# Side-chain replacements in a minibinder against an SRPBCC family protein

The starting design was a three-helix minibinder of 63 residues, which laid its first and third helices against a largely hydrophobic surface of an SRPBCC family protein from Actinomycetota.

Target sequence, possibly one domain of the protein: MTNVTVDIIIDAPCEAVWDVVFDWTRQGEWILGTKVSVASGDGASQGSVIEAWSGVGKVGFLDTFVISVWDRARICEVVHTGNVVVGTGTFEFFELPNNRTRFVWAEDLELPLGKLGQLGWPMAKPFFSFGVKKSLEKLARLVES

Starting binder: SDDEEYRRLLRRMIRTARRLIKEYADDPKIRRRLEEALRAAQRQLETGDQNIDEILFFFFFFQ

Predicted complex (target, then binder):
Amino acid sequence: MTNVTVDIIIDAPCEAVWDVVFDWTRQGEWILGTKVSVASGDGASQGSVIEAWSGVGKVGFLDTFVISVWDRARICEVVHTGNVVVGTGTFEFFELPNNRTRFVWAEDLELPLGKLGQLGWPMAKPFFSFGVKKSLEKLARLVES
Amino acid sequence: SDDEEYRRLLRRMIRTARRLIKEYADDPKIRRRLEEALRAAQRQLETGDQNIDEILFFFFFFQ
Repeated sequence: MTNVTVDIIIDAPCEAVWDVVFDWTRQGEWILGTKVSVASGDGASQGSVIEAWSGVGKVGFLDTFVISVWDRARICEVVHTGNVVVGTGTFEFFELPNNRTRFVWAEDLELPLGKLGQLGWPMAKPFFSFGVKKSLEKLARLVES
Repeated sequence: SDDEEYRRLLRRMIRTARRLIKEYADDPKIRRRLEEALRAAQRQLETGDQNIDEILFFFFFFQ
């Protein structure tokens, strides 16, 4: 089990941040290397199934997850149900003074890595976190524009 | 700066890869893959290229 947590402060109220984060049609504008679609349900309630393809060109993997908690402008929790990525993801929205938001993205994942992958993950994890932070910075610019 | 942070990550990866290459010197398959990862990090450091996908691809899509 590994944890990746990244946060950012955005100059916008929680509801505005929430609306951009969970507008699946806009997710490619800020999540690097990812294309997202709603596989089942309305994409905006508990039980909706979302598919996210992450990769470069034709090389990538499919991440399937179910929305397990949907509390508008406060928290969304997802459960990764695919074969490659298993675990939980959380998206938390904390209200700050002056109509600002602390947005926290966290993943608690069980990765089915072979021996080489297990040796390599400590080297790769900081790069993954760096990439997520860059996506959050782009999200902030998008919301604040 | 983001460039300085990324360069620090590359240097850390290089140090770790060198240590693991020594530790697994008697395992040619693991050693070879670690050497490939090391070269990728060195190339990015030398060229200034920030190709995160290259780094992640090596560890996630490797078979």

Binder helix 1 ran along a target helix, with Y6, L9, L10 and M13 gathered around target F127. Helix 3 met the same ring through I52 and I55, and reached across to target strand residues V56, V59 and F61. Helix 2 touched target K115, L116 and L119, while binder D2 formed a salt bridge with target K134. All structures and binding effects here were computed rather than measured, and may be mistaken. Each design was made from, and compared with, the best so far, called the incumbent.

1. Replacing L to F at position 9, M to F at position 13 and I to P at position 52 was predicted to weaken binding greatly. Both new rings kept their predecessors' partners around target F127, while P52 retained that residue but lost target F130. The contacts changed too little to explain the drop, though crowding by the rings or backbone strain from proline could have contributed.

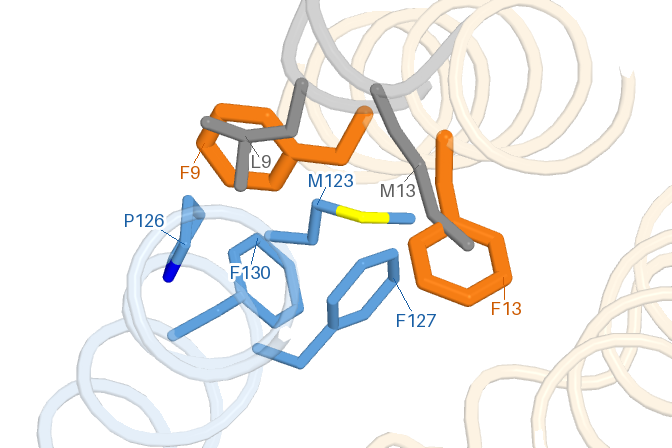
L to F at position 9 and M to F at position 13 beside target M123, P126, F127 and F130, with old side chains gray, new ones orange and target residues blue. These views use one predicted model apiece and draw its polar contacts as dashes; the text counts only contacts that most of the models share.

2. A design with L to M at position 9, L to F at position 10 and F to Y at position 62 ranked far worse. In the incumbent, both leucines lay against target F127, and binder F62 touched target L116. The variant could not be placed reliably, so its contacts were unknown and no single replacement could be blamed.

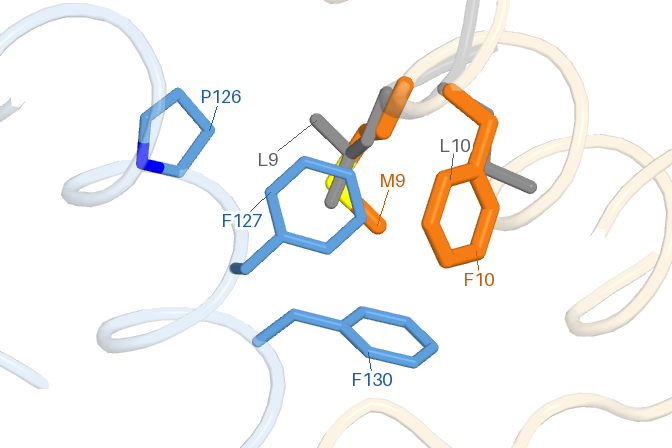
L to M at position 9 and L to F at position 10, near target P126, F127 and F130.

3. Together, E to F at position 5, Y to F at position 24 and D to Y at position 53 were predicted to strengthen binding. Binder D53, in helix 3, had touched only target V56. The tyrosine spread over target S54, G55, V56 and F61 and hydrogen-bonded to the backbone of target L32, so a ring tipped with a hydroxyl plausibly suited this uncharged patch better than a short carboxylate. Binder F5 stayed on target F130, and F24 kept target L119 but lost K115. Binder N51 and L56 also gained contacts with target V56 and F61, respectively. All three replacements passed into the new incumbent, their separate effects unresolved.

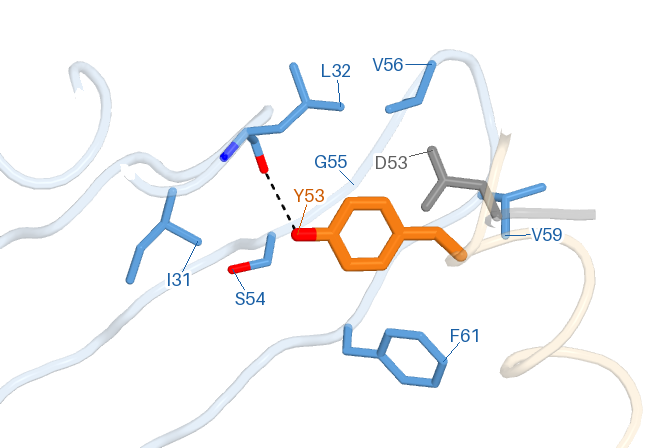
D to Y at position 53, among target L32, S54, G55, V56 and F61.

4. The single replacement Y to L at position 53 ranked worse. Leucine only grazed target L32, G33 and G55, giving up the hydrogen bond and the broad contact with the strands. Closer packing of binder I52 against target F127 and F130 did not compensate. Hydrophobicity alone appeared insufficient at position 53.

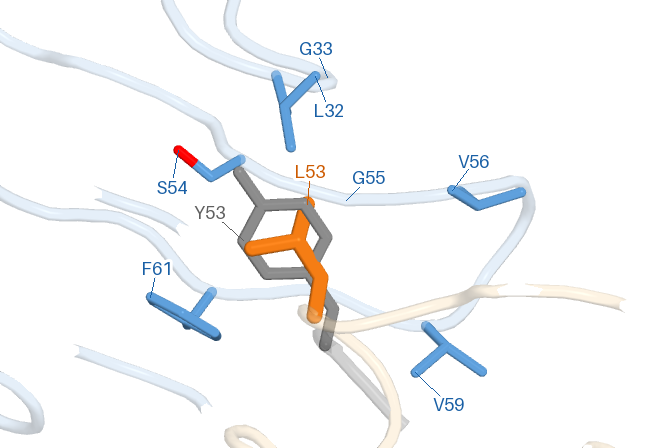
Y to L at position 53, with target L32, G33, S54, G55, V56 and F61.

5. With I to Q at position 52, the design was far less likely to bind, by the model. The incumbent's isoleucine only brushed target F127, F130 and G131, yet the variant had no dependable binding position. Such light contacts hardly explained the loss, but a polar amide may have been costly beside those aromatic rings.

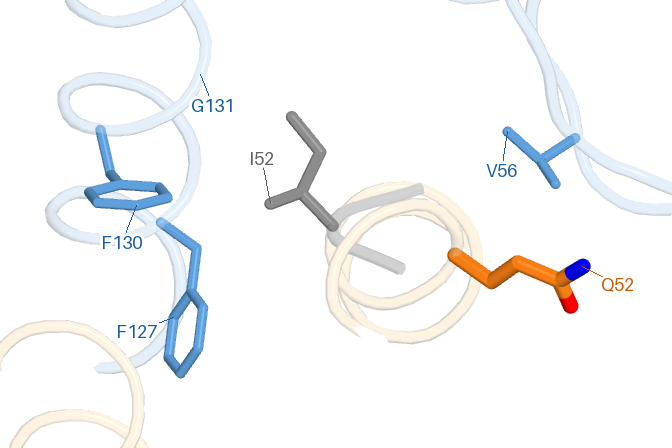
I to Q at position 52, laid onto the earlier pose near target V56, F127, F130 and G131.

6. The combination of L to S at position 10, I to R at position 55 and F to Y at position 59 was predicted to diminish binding sharply. Binder L10 and I55 had both pressed against target F127, and F59 against target G120, M123 and A124. No trustworthy complex emerged. Putting a small polar group and a charge beside target F127 was a plausible cause, though neither was tested alone.

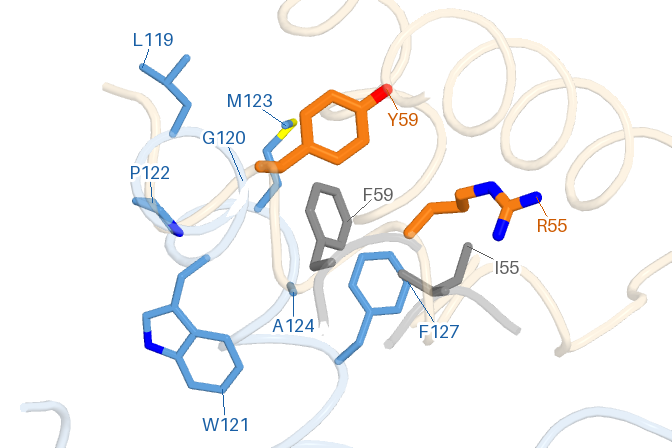
F to Y at position 59 and I to R at position 55, overlaid on the earlier pose by target G120, M123, A124 and F127.

7. On its own, I to P at position 52 ranked worse. Proline sat more closely against target F127 and G131 than isoleucine had, but neighbouring binder Y53 lost its hydrogen bond to target L32 and its contact with S54. Binder D2 also stopped packing against target K134. Proline's constrained backbone may have shifted the start of helix 3 at the tyrosine's expense.

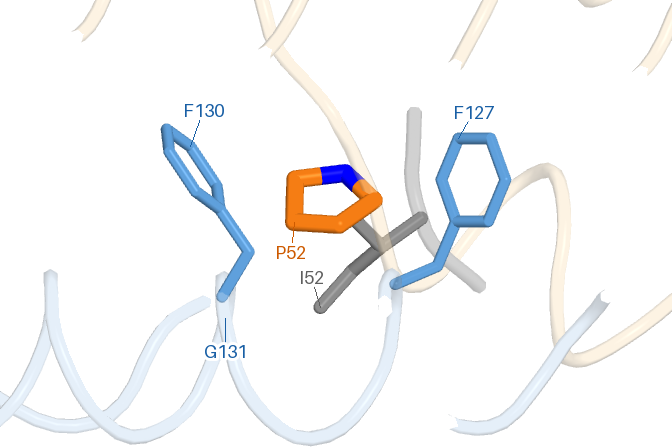
I to P at position 52, facing target F127, F130 and G131.

8. Changing Y to R at position 6 was predicted to weaken binding severely. The tyrosine in helix 1 had rested against target F127 and F130, and with arginine the model could not settle on an arrangement. This isolated replacement suggested that the two phenylalanines favored a neutral ring over a flexible, charged chain.

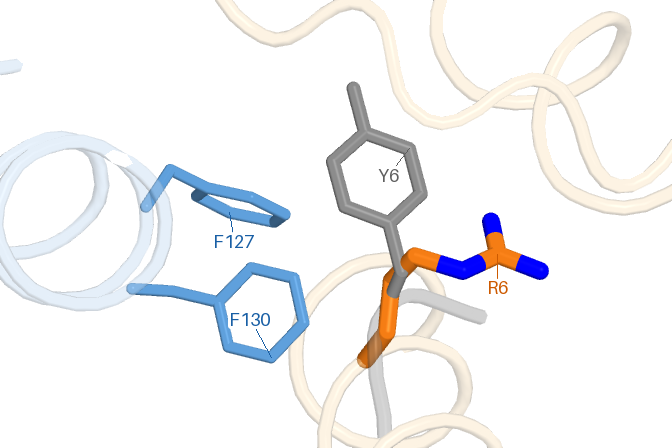
Y to R at position 6, beside target F127 and F130.

9. The design carrying L to Y at position 9, N to L at position 51 and I to W at position 55 ranked far worse. Binder L9 had contacted target P126 and F127, I55 had shared that phenylalanine, and loop residue N51 had touched target V56. The new placement was too uncertain to interpret. Two larger rings may have overfilled the space around target F127, although the loop replacement could also have mattered.

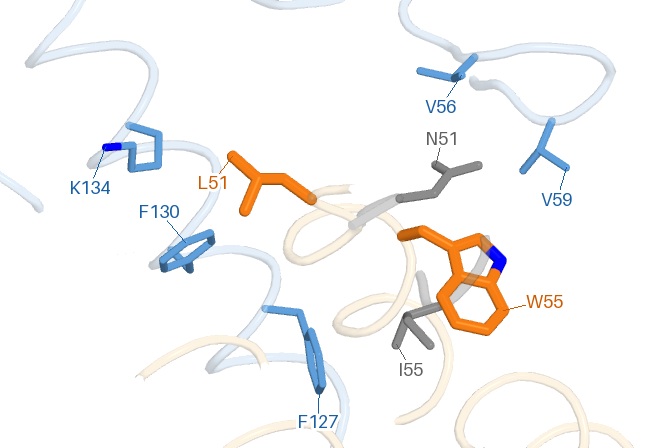
I to W at position 55 and N to L at position 51, superimposed on the earlier pose with target V56, V59, F127 and F130.

10. By the model, L to F at position 10, A to L at position 17 and Y to M at position 53 made binding much less likely. No reliable pose was found. Methionine could not supply the hydroxyl that tyrosine offered target L32, and the other replacements added bulk where binder L10 had met target F127 and A17 had skimmed target M123. Any of these could have contributed.

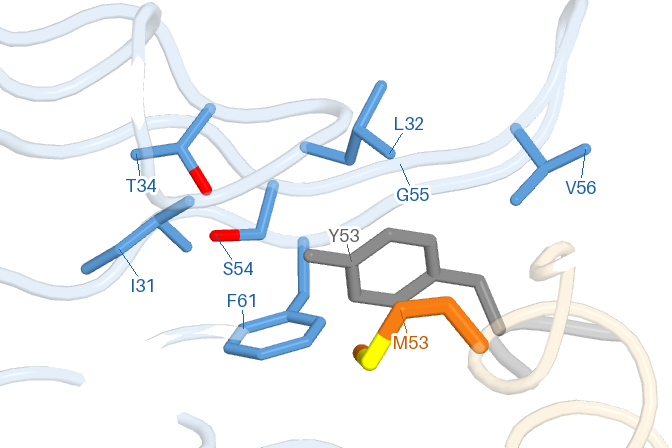
Y to M at position 53, near target L32, S54, G55, V56 and F61.

11. Exchanging L to M at position 10 was predicted to diminish binding. Both side chains lay against target F127, so the contacts offered no explanation. Branched leucine may have fitted this spot better than the more flexible methionine.

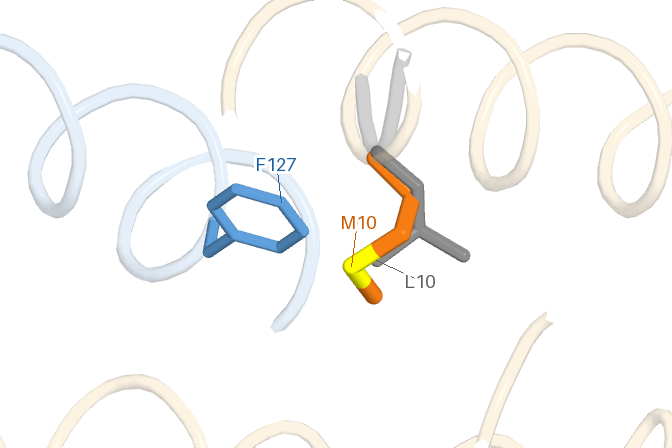
L to M at position 10, next to target F127.

12. Tested alone, F to Y at position 59 ranked about level with the incumbent and was not kept. The tyrosine in helix 3 retained target G120 and A124, left M123, and reached L111, P112, G117 and W121. Touching more residues brought no predicted advantage. The result also pointed toward the other two replacements as the source of the loss in design 6.

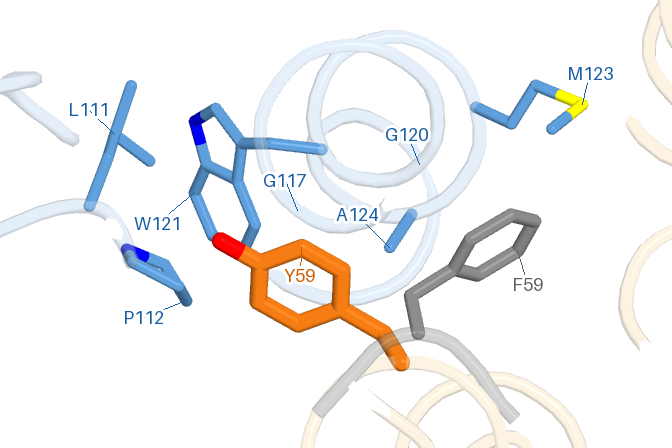
F to Y at position 59, among target L111, P112, G117, G120, W121, M123 and A124.

13. Combining Y to D at position 6, L to F at position 9 and F to S at position 61 was predicted to weaken binding greatly. The design lacked a credible placement. It had lost the ring that faced target F127 and F130, as well as binder F61, which had met target F61 and V84. Stripping aromatic surface from both helices was a likely cost, with the effect of enlarging binder L9 unresolved.

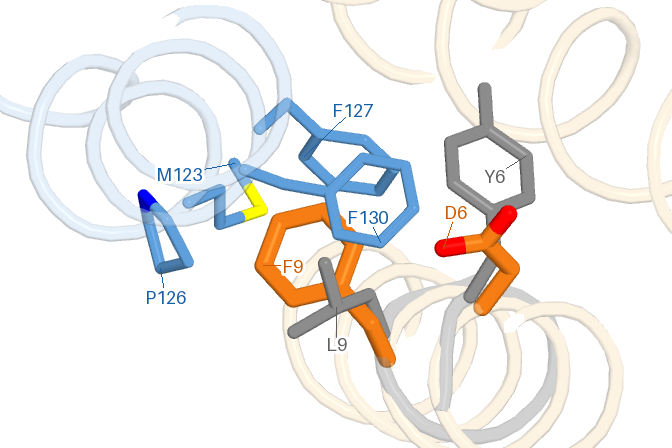
L to F at position 9 and Y to D at position 6, laid onto the earlier pose beside target M123, P126, F127 and F130.

14. Reverting F to E at position 5 was predicted to boost binding, and this design became the incumbent. Either side chain touched target F130; elsewhere, binder I52 regained its packing on target F127, and D2 lost contact with target F130. These shifts did not clearly explain the gain, but glutamate may have suited a partly exposed site near the helix's amino end. The advance in design 3 evidently had not depended on F5.

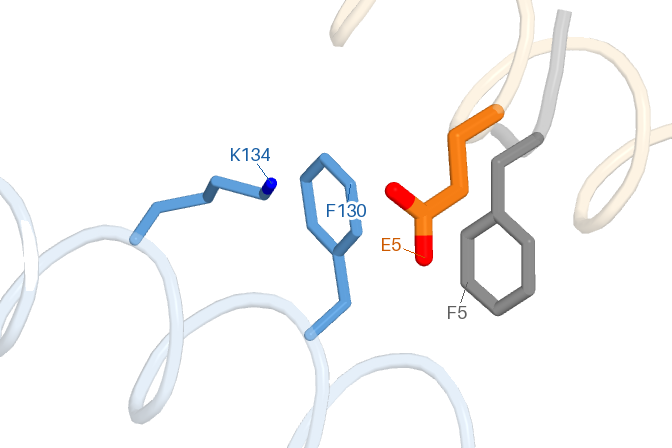
F to E at position 5, near target F130 and K134.

15. Predicted binding was essentially unchanged by F to L at position 59, and the incumbent stayed. Its phenylalanine touched target L111, G120, W121 and A124, whereas leucine touched G120, M123 and A124. Like tyrosine, leucine still covered target G120 and A124, which may have been all this position needed.

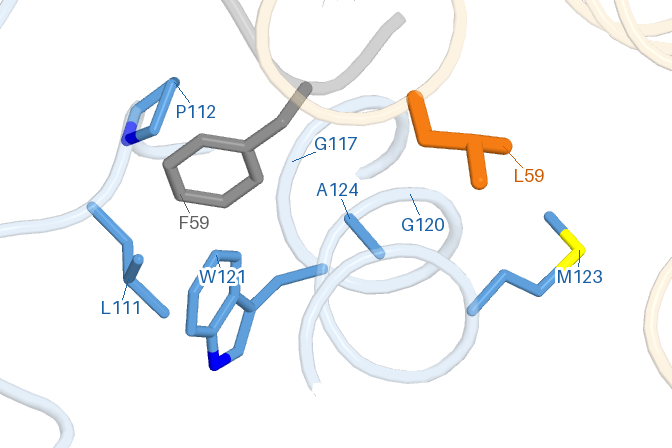
F to L at position 59, with target L111, G120, W121, M123 and A124.

16. With L to V at position 9, I to H at position 52 and F to L at position 60, the design ranked far worse. Binder L9 and I52 had shared target F127, while F60 had lain against target F61 and V84. The new contacts could not be assigned with confidence. Shortening two hydrophobic side chains and making another more polar may have loosened both patches.

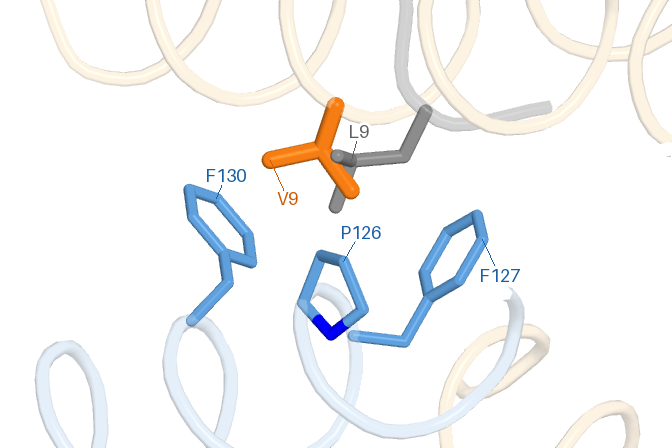
L to V at position 9, facing target P126, F127 and F130.

17. The replacements M to F at position 13, A to V at position 40 and I to P at position 52 were predicted to diminish binding substantially. Binder F13 kept target M123 and F127, P52 kept target F127, and position 40 made no consistent target contact before or after. Elsewhere, binder I30, Y53 and L56 lost target L119, G55 and F61, respectively, while L20 gained target M123. This hinted at a shifted fit, though proline's earlier penalty did not establish it as the sole cause.

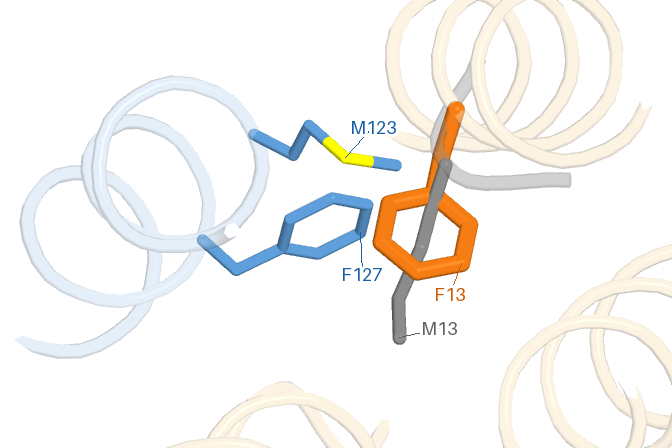
M to F at position 13, beside target M123 and F127.

18. A design with R to H at position 33, L to F at position 34 and I to P at position 52 was far less likely to bind, by the model. In helix 2, H33 kept target L116, and F34 met target L116, L119, G120 and M123, where leucine had only grazed M123. Binder P52 added target F130 and G131. However, binder Y53 traded its hydrogen bond to target L32 for bonds to the backbone of target G131 and V132, and binder D2 and N51 lost their packing on target K134 and V56. The redirected tyrosine may have signalled a poorer fit despite the added contacts.

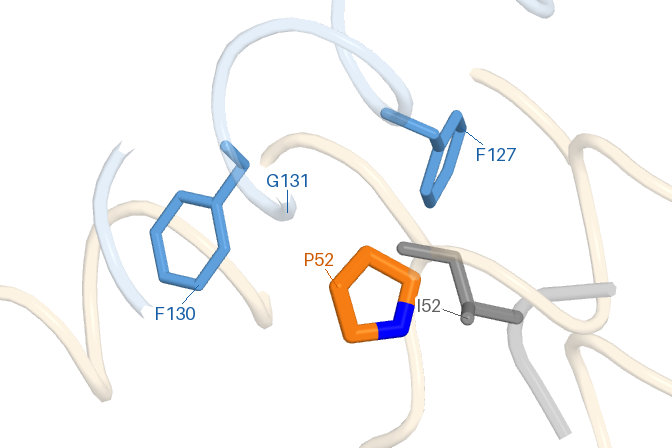
I to P at position 52, with target F127, F130 and G131.

The best overall was design 14, which ranked better than the start and had a confidently predicted interface. It retained only Y to F at position 24 and D to Y at position 53.

Final binder: SDDEEYRRLLRRMIRTARRLIKEFADDPKIRRRLEEALRAAQRQLETGDQNIYEILFFFFFFQ

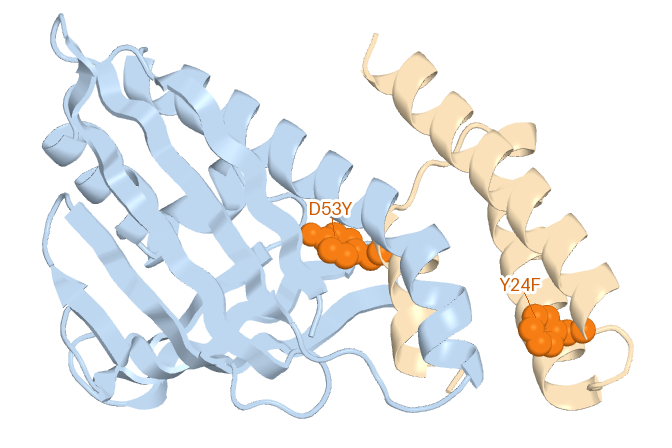
The whole final complex, with the target pale blue, the binder pale orange and the changed binder side chains, F24 and Y53, as orange spheres.

The predictions favored a close, uncharged enclosure around target F127 and its helical neighbours, built from binder Y6, L9, L10, M13, I52 and I55. Single replacements supported tyrosine over arginine at position 6, leucine over methionine at 10, and isoleucine over glutamine or proline at 52. At position 53 they favored tyrosine, whose ring covered the target strands while its hydroxyl could reach the backbone of target L32.

Binder L56, F57 and F60 extended the modelled hydrophobic contact over target F61, and position 59 accepted phenylalanine, tyrosine or leucine. At the edge, glutamate was preferred to phenylalanine at position 5, while the contribution of binder F24 was never isolated. The predictions argued against proline at position 52, against new charge or polarity around target F127 and, on the evidence of combined replacements only, against extra bulk there.